# Designing a minibinder against dihydroneopterin aldolase

The target is dihydroneopterin aldolase from Pseudomonadota, an enzyme of folate biosynthesis.

Target sequence: MDIIFIDALRASTLIGIYPREKAMPQTIEISLQIGTSTASAGASDDIGDTIDYATVAERLRSELAARHFNLLERLAEYVATLLLEDFGATWVRVSIAKLGMMSGVQRVGVVIERGAAS

The binder has 67 residues, with two main helices joined by a loop.

Starting sequence: NDENMTIEELQAEFLRDWDAFERRNGLDPDVYLGRLPKNPSPELERDYEELAERYLRRWRRIRERLR

This is the structural model for those sequences.
Amino acid sequence: MDIIFIDALRASTLIGIYPREKAMPQTIEISLQIGTSTASAGASDDIGDTIDYATVAERLRSELAARHFNLLERLAEYVATLLLEDFGATWVRVSIAKLGMMSGVQRVGVVIERGAAS
Amino acid sequence: NDENMTIEELQAEFLRDWDAFERRNGLDPDVYLGRLPKNPSPELERDYEELAERYLRRWRRIRERLR
């Protein structure tokens, strides 16, 4: 199993249950590891034979900007499902963090893994 | 006027206004962490709702412009 990765993608979404969090979307940081095969794209040099990371980034930013999530875990599930169902990933690791939530804490986040690691 | 404002600029403006909201209502940010007191007074609720609606409306307008 090969891995395509996207590190530190910034997106804005309504996330959390606190009144401050419900009043304004916040910028979150998303890091992805996407399990797939790169053999076909390595042989063909064809974008259609791989996962297009620019399209993933655009899709995630659009989908998350339109949505409200209560829990980081739910947001992470949404991202994982989208990659597995819409982008042909066989396995994903999704890391999502809120930034600057409180004094002395740089990030608070969740990491999930979904799908079949080959 | 939000016509040329970025999302990041609106977020920064919101955080400043949120800080002011906490100060005028006596809410220590290290205690409340973005929450409100249990059973807030009607005045506190109105102050929050006005702030929240203003920023959500501005955010939706910026998002629509950038689509």

The target site centers on the stretch from Tyr18 to Thr27, which offers nonpolar side chains and exposed backbone groups. Beside it lie a strand bearing Ser12 and Leu14 and a helix bearing Ala65.

All structures and outcomes here come from computation, not laboratory measurement. Each variant is made from the current lead, initially the starting design, and compared with it.

## Variant 1: Q11M+W59I

Binder Gln11, in the first helix, rests on target Met24 and hydrogen-bonds to Thr27 and the Pro25 backbone. Binder Trp59, in the second, contacts target Pro25 and Ala65. Modeling suggests that, upon Q11M+W59I, the binder loses much of its affinity. No reliable complex emerges. Methionine cannot reproduce glutamine's hydrogen bonds and isoleucine covers less surface than tryptophan, so either may contribute.

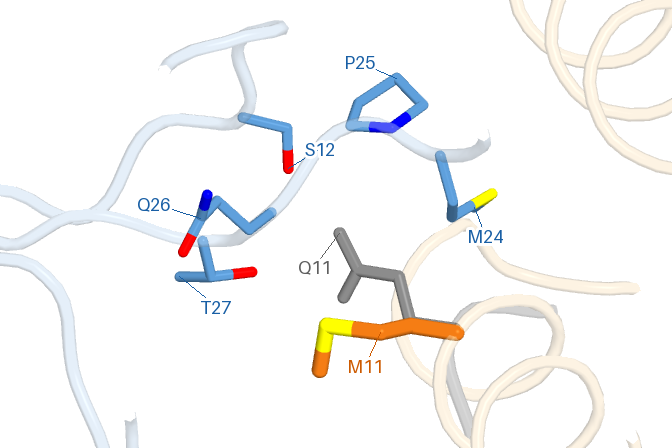
Q11M overlaid on the earlier pose near target Met24, Pro25 and Thr27, with the old side chain gray, the new orange and target residues blue. The close-ups each come from a single predicted structure, whose polar contacts are dashed; only those that persist from model to model count as bonds in the text.

## Variant 2: Q11Y+A52M

Tyrosine replaces the binder's hydrogen-bonding Gln11, and methionine replaces second-helix Ala52, which touches target Ala23. Against the current lead, this pair likely loses heavily on binding. The binder's placement becomes uncertain, perhaps because a bulky ring cannot stand in for the amide, although Met52 may share the blame.

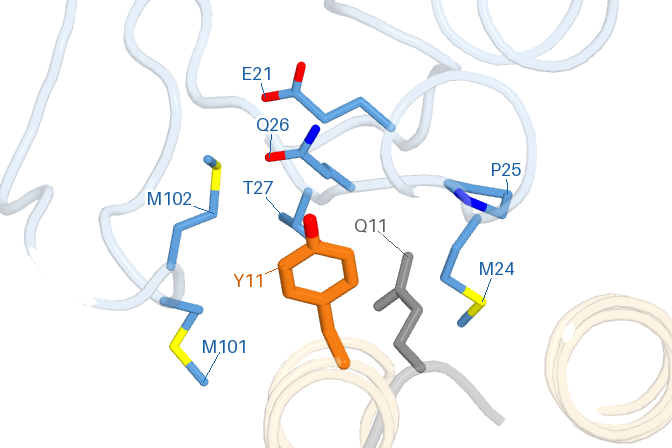
Q11Y near target Met24, Pro25 and Thr27.

## Variant 3: A52R

Binder Ala52 alone now changes, giving up the methyl side chain that meets target Ala23. What A52R does is greatly boost predicted binding, and this variant becomes the current lead.

Arg52 lies against target Lys22 and Ala23 and hydrogen-bonds to the Lys22 backbone, while binder Trp59 gains contact with target Ser12. Arginine beside lysine might seem repulsive, but its long stem can supply packing while its tip reaches a backbone carbonyl, which plausibly explains the gain.

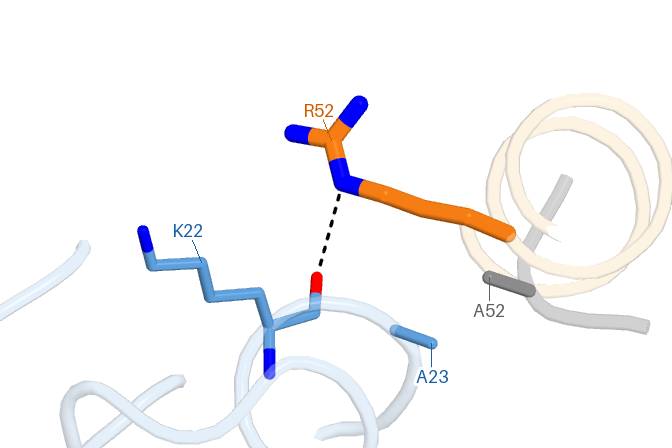
A52R beside target Lys22 and Ala23.

## Variant 4: Q11F+W18Q+Y55V+W59Y

Along with Gln11 and Trp59, the binder changes first-helix Trp18, which covers target Pro19 and Arg20, and second-helix Tyr55, which meets target Met24. Think of this set as a large downgrade to predicted binding. No dependable pose is found. Losing the amide while shrinking three aromatic side chains probably weakens several parts of the interface at once.

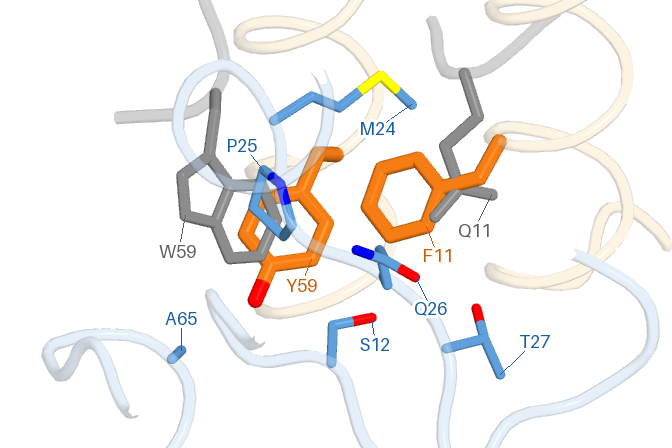
Q11F+W59Y with target Ser12, Met24, Pro25, Thr27 and Ala65.

## Variant 5: I7V+R52V+Y55F+L56S

In the first helix, binder Ile7 grazes target Ser12 and Met24. In the second, Arg52 bonds to target Lys22, Tyr55 meets target Met24, and Leu56 contacts target Leu14 and Ala23. With these replacements in place, the binder is predicted to fall far short of the current lead.

Val7 still brushes target Ser12 and Phe55 retains its contact, but Val52 reaches only target Ala23 and Ser56 has no stable partner. The missing hydrogen bond and leucine packing are likely causes.

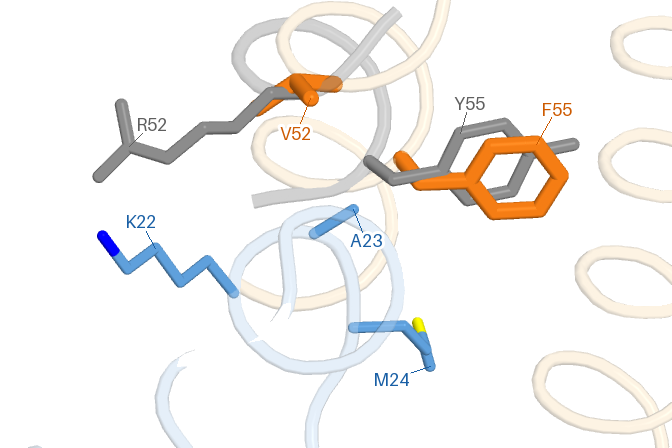
R52V+Y55F beside target Lys22, Ala23 and Met24.

## Variant 6: W18F+Y48F+L56I+R63L

On the binder's second helix, Tyr48 and Arg63 contact target Pro19 and Ala65 respectively, each hydrogen-bonding to its partner's backbone. They change together with the binder's packing residues Trp18 and Leu56. Modeling suggests a large loss of affinity. The complex is unresolved, though neither Phe48 nor Leu63 could donate the former side-chain hydrogen bonds.

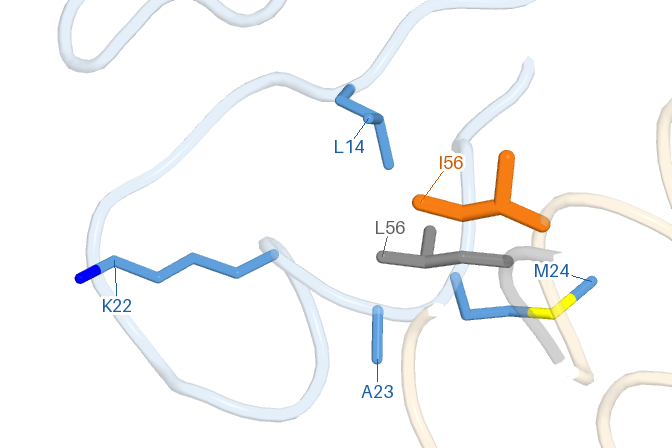
L56I near target Leu14 and Ala23.

## Variant 7: L10Q+Y48N+Y55V+L56M

Binder Leu10, in the first helix, shares target Met24 with Tyr55. Binder Tyr48 holds target Pro19, and Leu56 spans target Leu14 and Ala23. Against the current lead, this combination likely loses on binding by a wide margin. No trustworthy pose remains, so reduced hydrophobic coverage is only a tentative explanation.

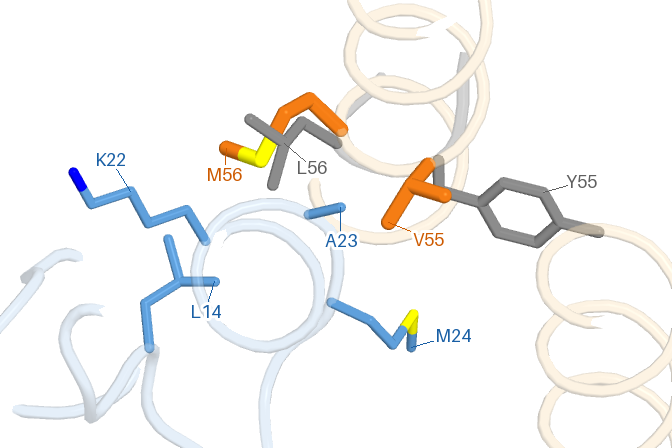
L56M+Y55V overlaid on the earlier pose near target Leu14, Ala23 and Met24.

## Variant 8: Q11E+R35A

Binder Gln11, which bonds to target Pro25 and Thr27, becomes acidic, while loop residue Arg35, against target Tyr18, is shortened. What the pair does is sharply reduce predicted binding.

Ala35 still meets target Tyr18. Glu11 bonds to the side chain and backbone of target Thr27 but abandons Met24 and Pro25, and binder Trp59 loses target Ser12. Charged glutamate cannot donate a hydrogen bond to a proline carbonyl as glutamine can, which may explain the loss.

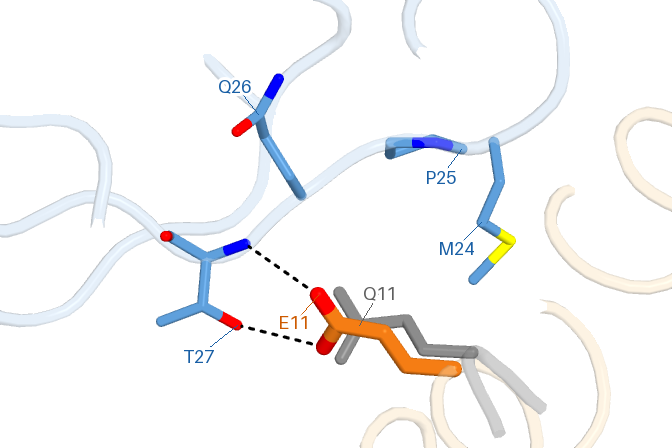
Q11E beside target Met24, Pro25 and Thr27.

## Variant 9: R35A

Binder Arg35, the neighbor of target Tyr18, now changes alone. With R35A in place, the binder is predicted to roughly match the current lead, which is retained. Alanine preserves the contact, so the long charged side chain appears dispensable. This comparison points to Q11E as the damaging replacement in variant 8.

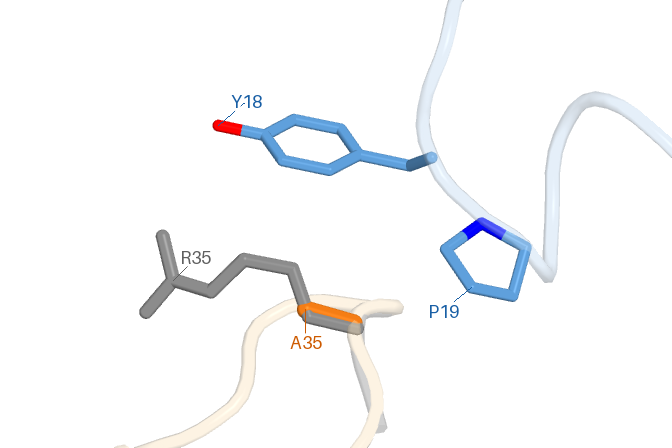
R35A near target Tyr18 and Pro19.

## Variant 10: W18N+Y48L

Binder Trp18 and Tyr48 converge on target Pro19 from different helices. Think of W18N+Y48L as a severe downgrade to computed binding. The binder cannot be placed reliably. Proline rings pack well against aromatic faces, and removing both faces along with the tyrosine hydroxyl probably undoes this grip.

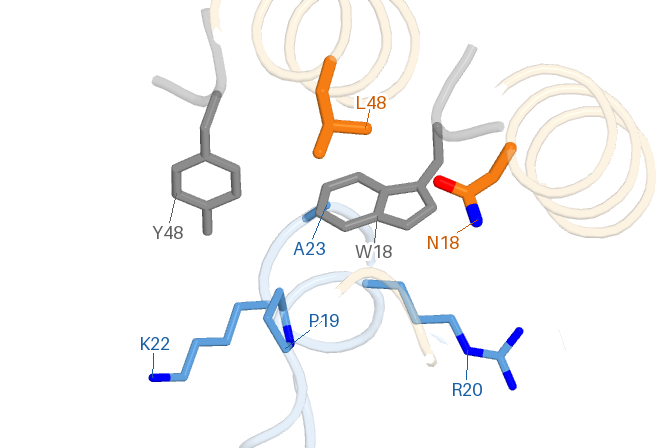
W18N+Y48L around target Pro19 and Arg20.

## Variant 11: L36G+L56F

Binder Leu36 reaches from the loop to target Pro19, while Leu56 sits against target Leu14 and Ala23. Modeling suggests that, upon L36G+L56F, affinity drops steeply.

Gly36 makes no lasting contact and Phe56 only skims target Ala23. Binder Leu15 picks up target Arg20, but Tyr48 releases target Pro19 and Arg52 loses its bond to target Lys22. A gap at one leucine position and added bulk at the other may shift the interface.

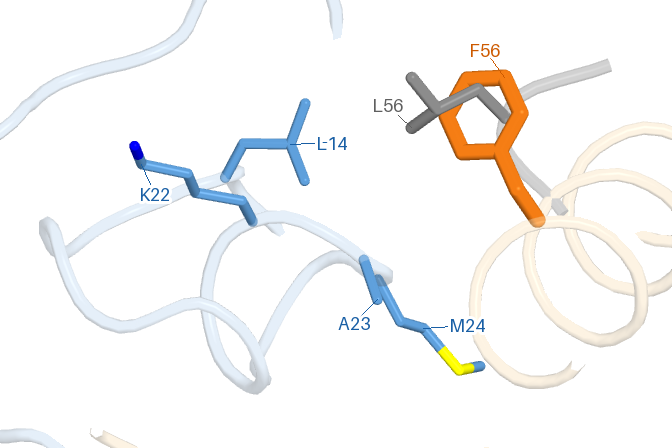
L56F near target Leu14 and Ala23.

## Variant 12: L33G+G34K

In the binder's loop, Leu33 lightly brushes target Tyr18 and Arg20, and Gly34 forms a backbone-to-backbone hydrogen bond with that arginine. Against the current lead, the pair likely ties on binding, and it is not kept. Gly33 has no steady partner, and Lys34 loses the bond and merely grazes target Pro19. The contacts do not explain why this costs so little.

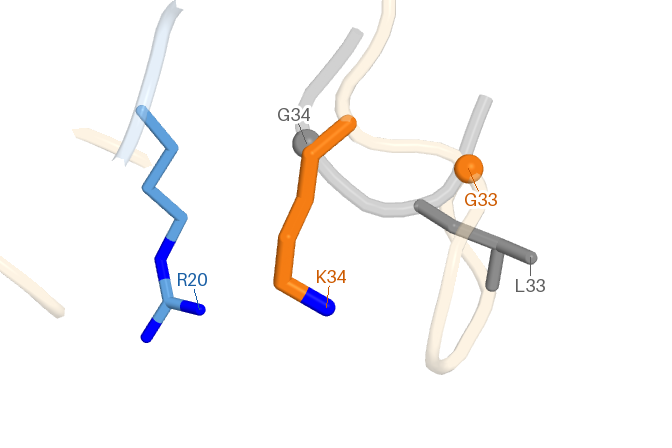
L33G+G34K beside target Arg20.

## Variant 13: L36F+E64R

Binder Leu36 touches target Pro19, whereas second-helix Glu64 has no persistent target contact. What these replacements do is leave predicted binding about as it was, so the current lead stands. Phe36 keeps the proline contact and Arg64 remains unengaged. Position 36 apparently accommodates a larger hydrophobic group.

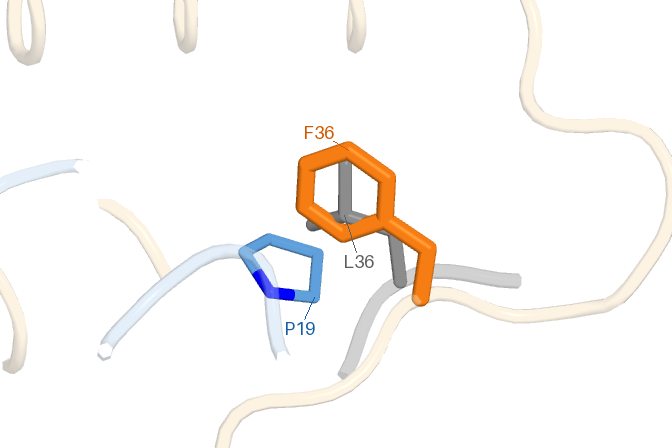
L36F beside target Pro19.

## Variant 14: W18F

Binder Trp18, lying over target Pro19 and Arg20, becomes phenylalanine. With W18F in place, the binder is expected to underperform the current lead badly. No convincing complex forms in the model. Aromatic character alone seems insufficient here, and the broader indole may be needed to cover the target or support the binder's own fold.

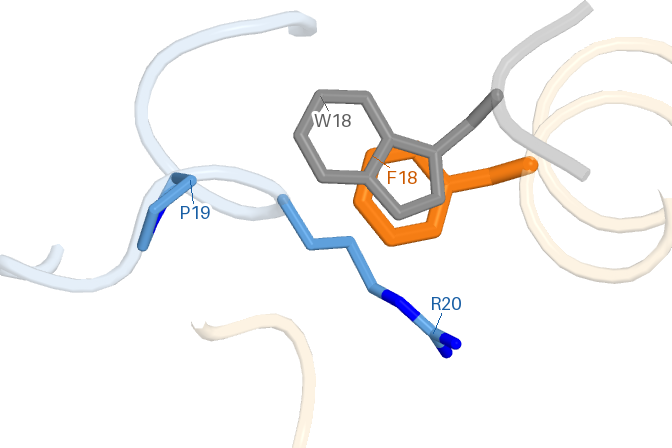
W18F beside target Pro19 and Arg20.

## Variant 15: Q11G

This replacement removes the side chain through which binder Gln11 engages target Met24, Pro25 and Thr27. Think of Q11G as a major downgrade to modeled binding. Both hydrogen bonds vanish, leaving only a faint contact with target Met24. This supports a central role for the amide, although glycine may also destabilize the helix.

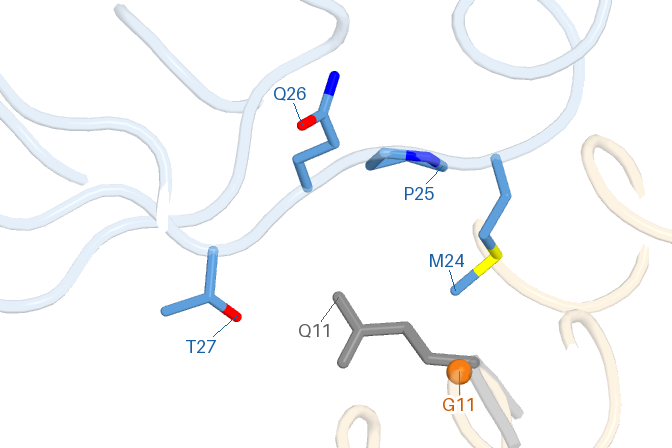
Q11G near target Met24, Pro25 and Thr27.

## Variant 16: W18E+Y48V

Binder Trp18 and Tyr48, both against target Pro19, become glutamate and valine. Modeling suggests that the binder loses a great deal of affinity. Its position is again uncertain. As in variant 10, the likely problem is that neither new side chain offers the proline an aromatic face.

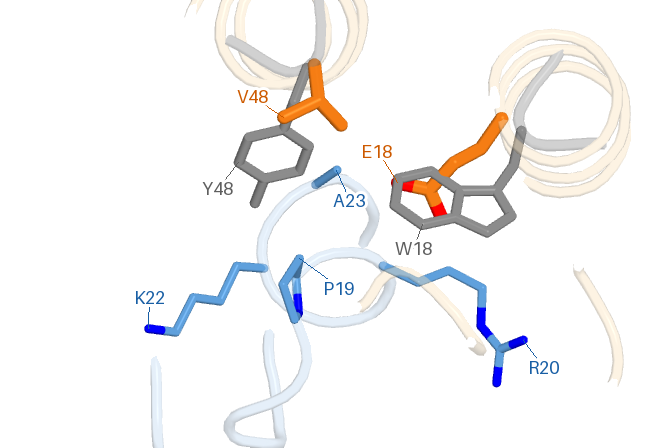
W18E+Y48V overlaid on the earlier pose near target Pro19 and Arg20.

## Variant 17: L33G+R63F

Binder Leu33 has only glancing contact with target Tyr18 and Arg20, while binder Arg63 rests on target Ala65 and bonds to its backbone. Against the current lead, L33G+R63F likely wins on binding, and both replacements are carried forward.

The Gly33 backbone bonds to target Arg20. Phe63 lies against target Ala65, whose backbone now bonds to binder Arg60. Glycine may let the loop adjust while phenylalanine supplies nonpolar surface, but neither effect is isolated, and L33G brings no gain alongside G34K in variant 12.

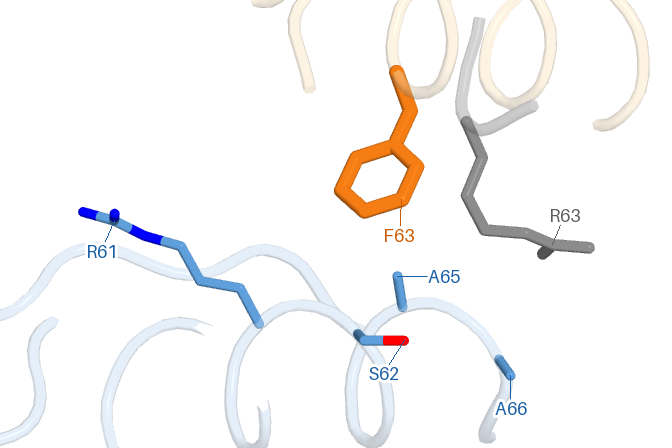
R63F near target Arg61, Ser62, Ala65 and Ala66.

## Variant 18: I7Y+G34I+L56W+R67Y

Binder Ile7 grazes target Ser12 and Thr27, and terminal Arg67 grazes target Ser62. Binder Gly34 bonds to target Arg20, and Leu56 contacts target Leu14, Ala23 and Pro25. What this set does is greatly reduce predicted binding.

New contacts are plentiful. Tyr7 meets target Met24 and Pro25, Ile34 meets target Tyr18, Trp56 reaches target Ala66, and Tyr67 lies along the target helix. However, Tyr7 takes over the bond to the target's Pro25 backbone, and binder Gln11 loses its packing and both hydrogen bonds. The added bulk seems to displace interactions worth more than those it creates.

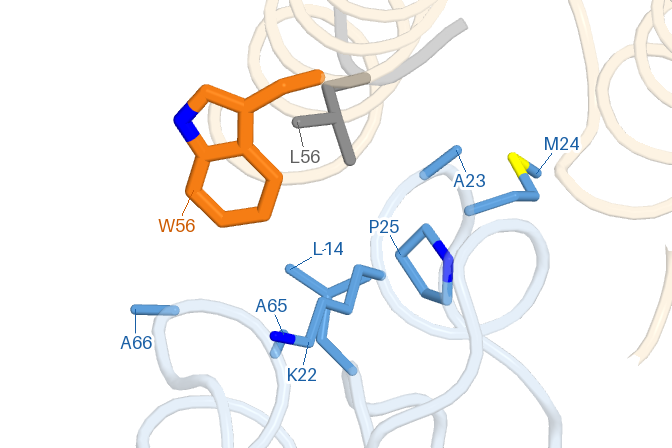
L56W among target Leu14, Ala23, Pro25 and Ala66.

## Variant 19: Y32F+R35A+N39D+W59F

Binder loop residues Tyr32 and Asn39 have no stable target contacts. Binder Arg35 meets target Tyr18, and Trp59 covers target Ser12, Pro25 and Ala65. With these replacements in place, the binder is predicted to outperform the current lead, and all four are kept.

Ala35 and Phe59 retain their predecessors' partners, Phe32 and Asp39 stay off the target, and binder Arg60 loses its bond to target Ala65. These contacts do not account for the gain, though a better ring fit or a more favorable loop shape is possible.

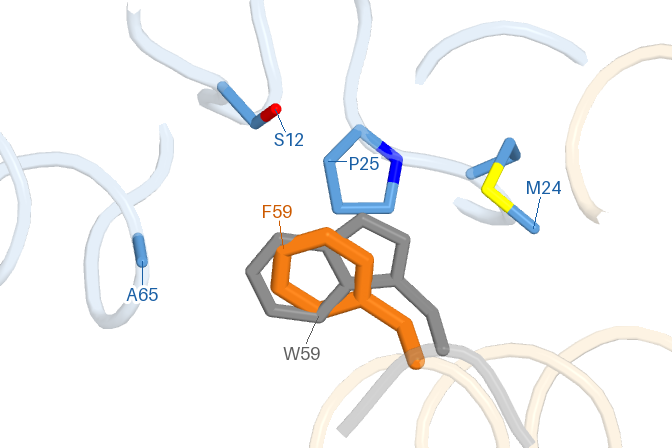
W59F among target Ser12, Met24, Pro25 and Ala65.

## What the target wants from a binder

Variant 19 is the best design overall, with far better predicted binding than the start and a confidently modeled interface. It carries Y32F+L33G+R35A+N39D+A52R+W59F+R63F.

Final sequence: NDENMTIEELQAEFLRDWDAFERRNGLDPDVFGGALPKDPSPELERDYEELRERYLRRFRRIFERLR

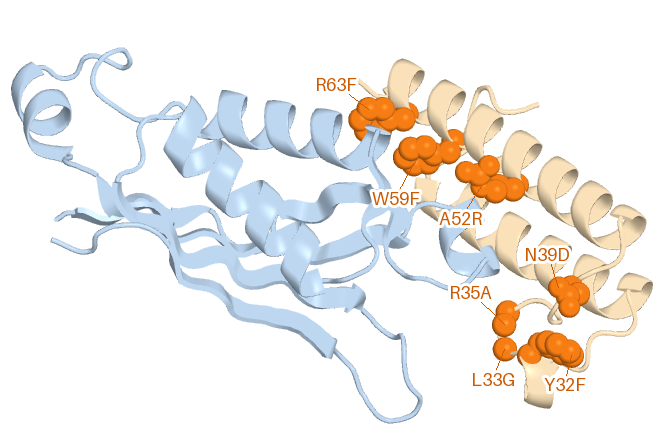
The final complex, with the target pale blue, the binder pale orange and side chains that differ from the start as orange spheres.

The predictions favor a binder that covers the target's Pro19 to Pro25 stretch while hydrogen-bonding to its backbone. Single replacements give the clearest evidence, supporting the Gln11 amide at target Pro25 and Thr27, the broad Trp18 ring over target Pro19 and Arg20, and the long Arg52 donor at target Lys22.

Combined replacements suggest, less firmly, keeping binder Tyr48 on target Pro19, Leu56 against target Leu14 and Ala23, and Leu10 and Tyr55 around target Met24, where the untested binder Phe14 also sits. Phenylalanine suits binder positions 59 and 63 near target Ala65, and the connecting loop tolerates several changes.

The predictions disfavor removing the amide at binder position 11, shrinking the ring at 18, and adding bulk that gains contacts at the expense of the central hydrogen bonds.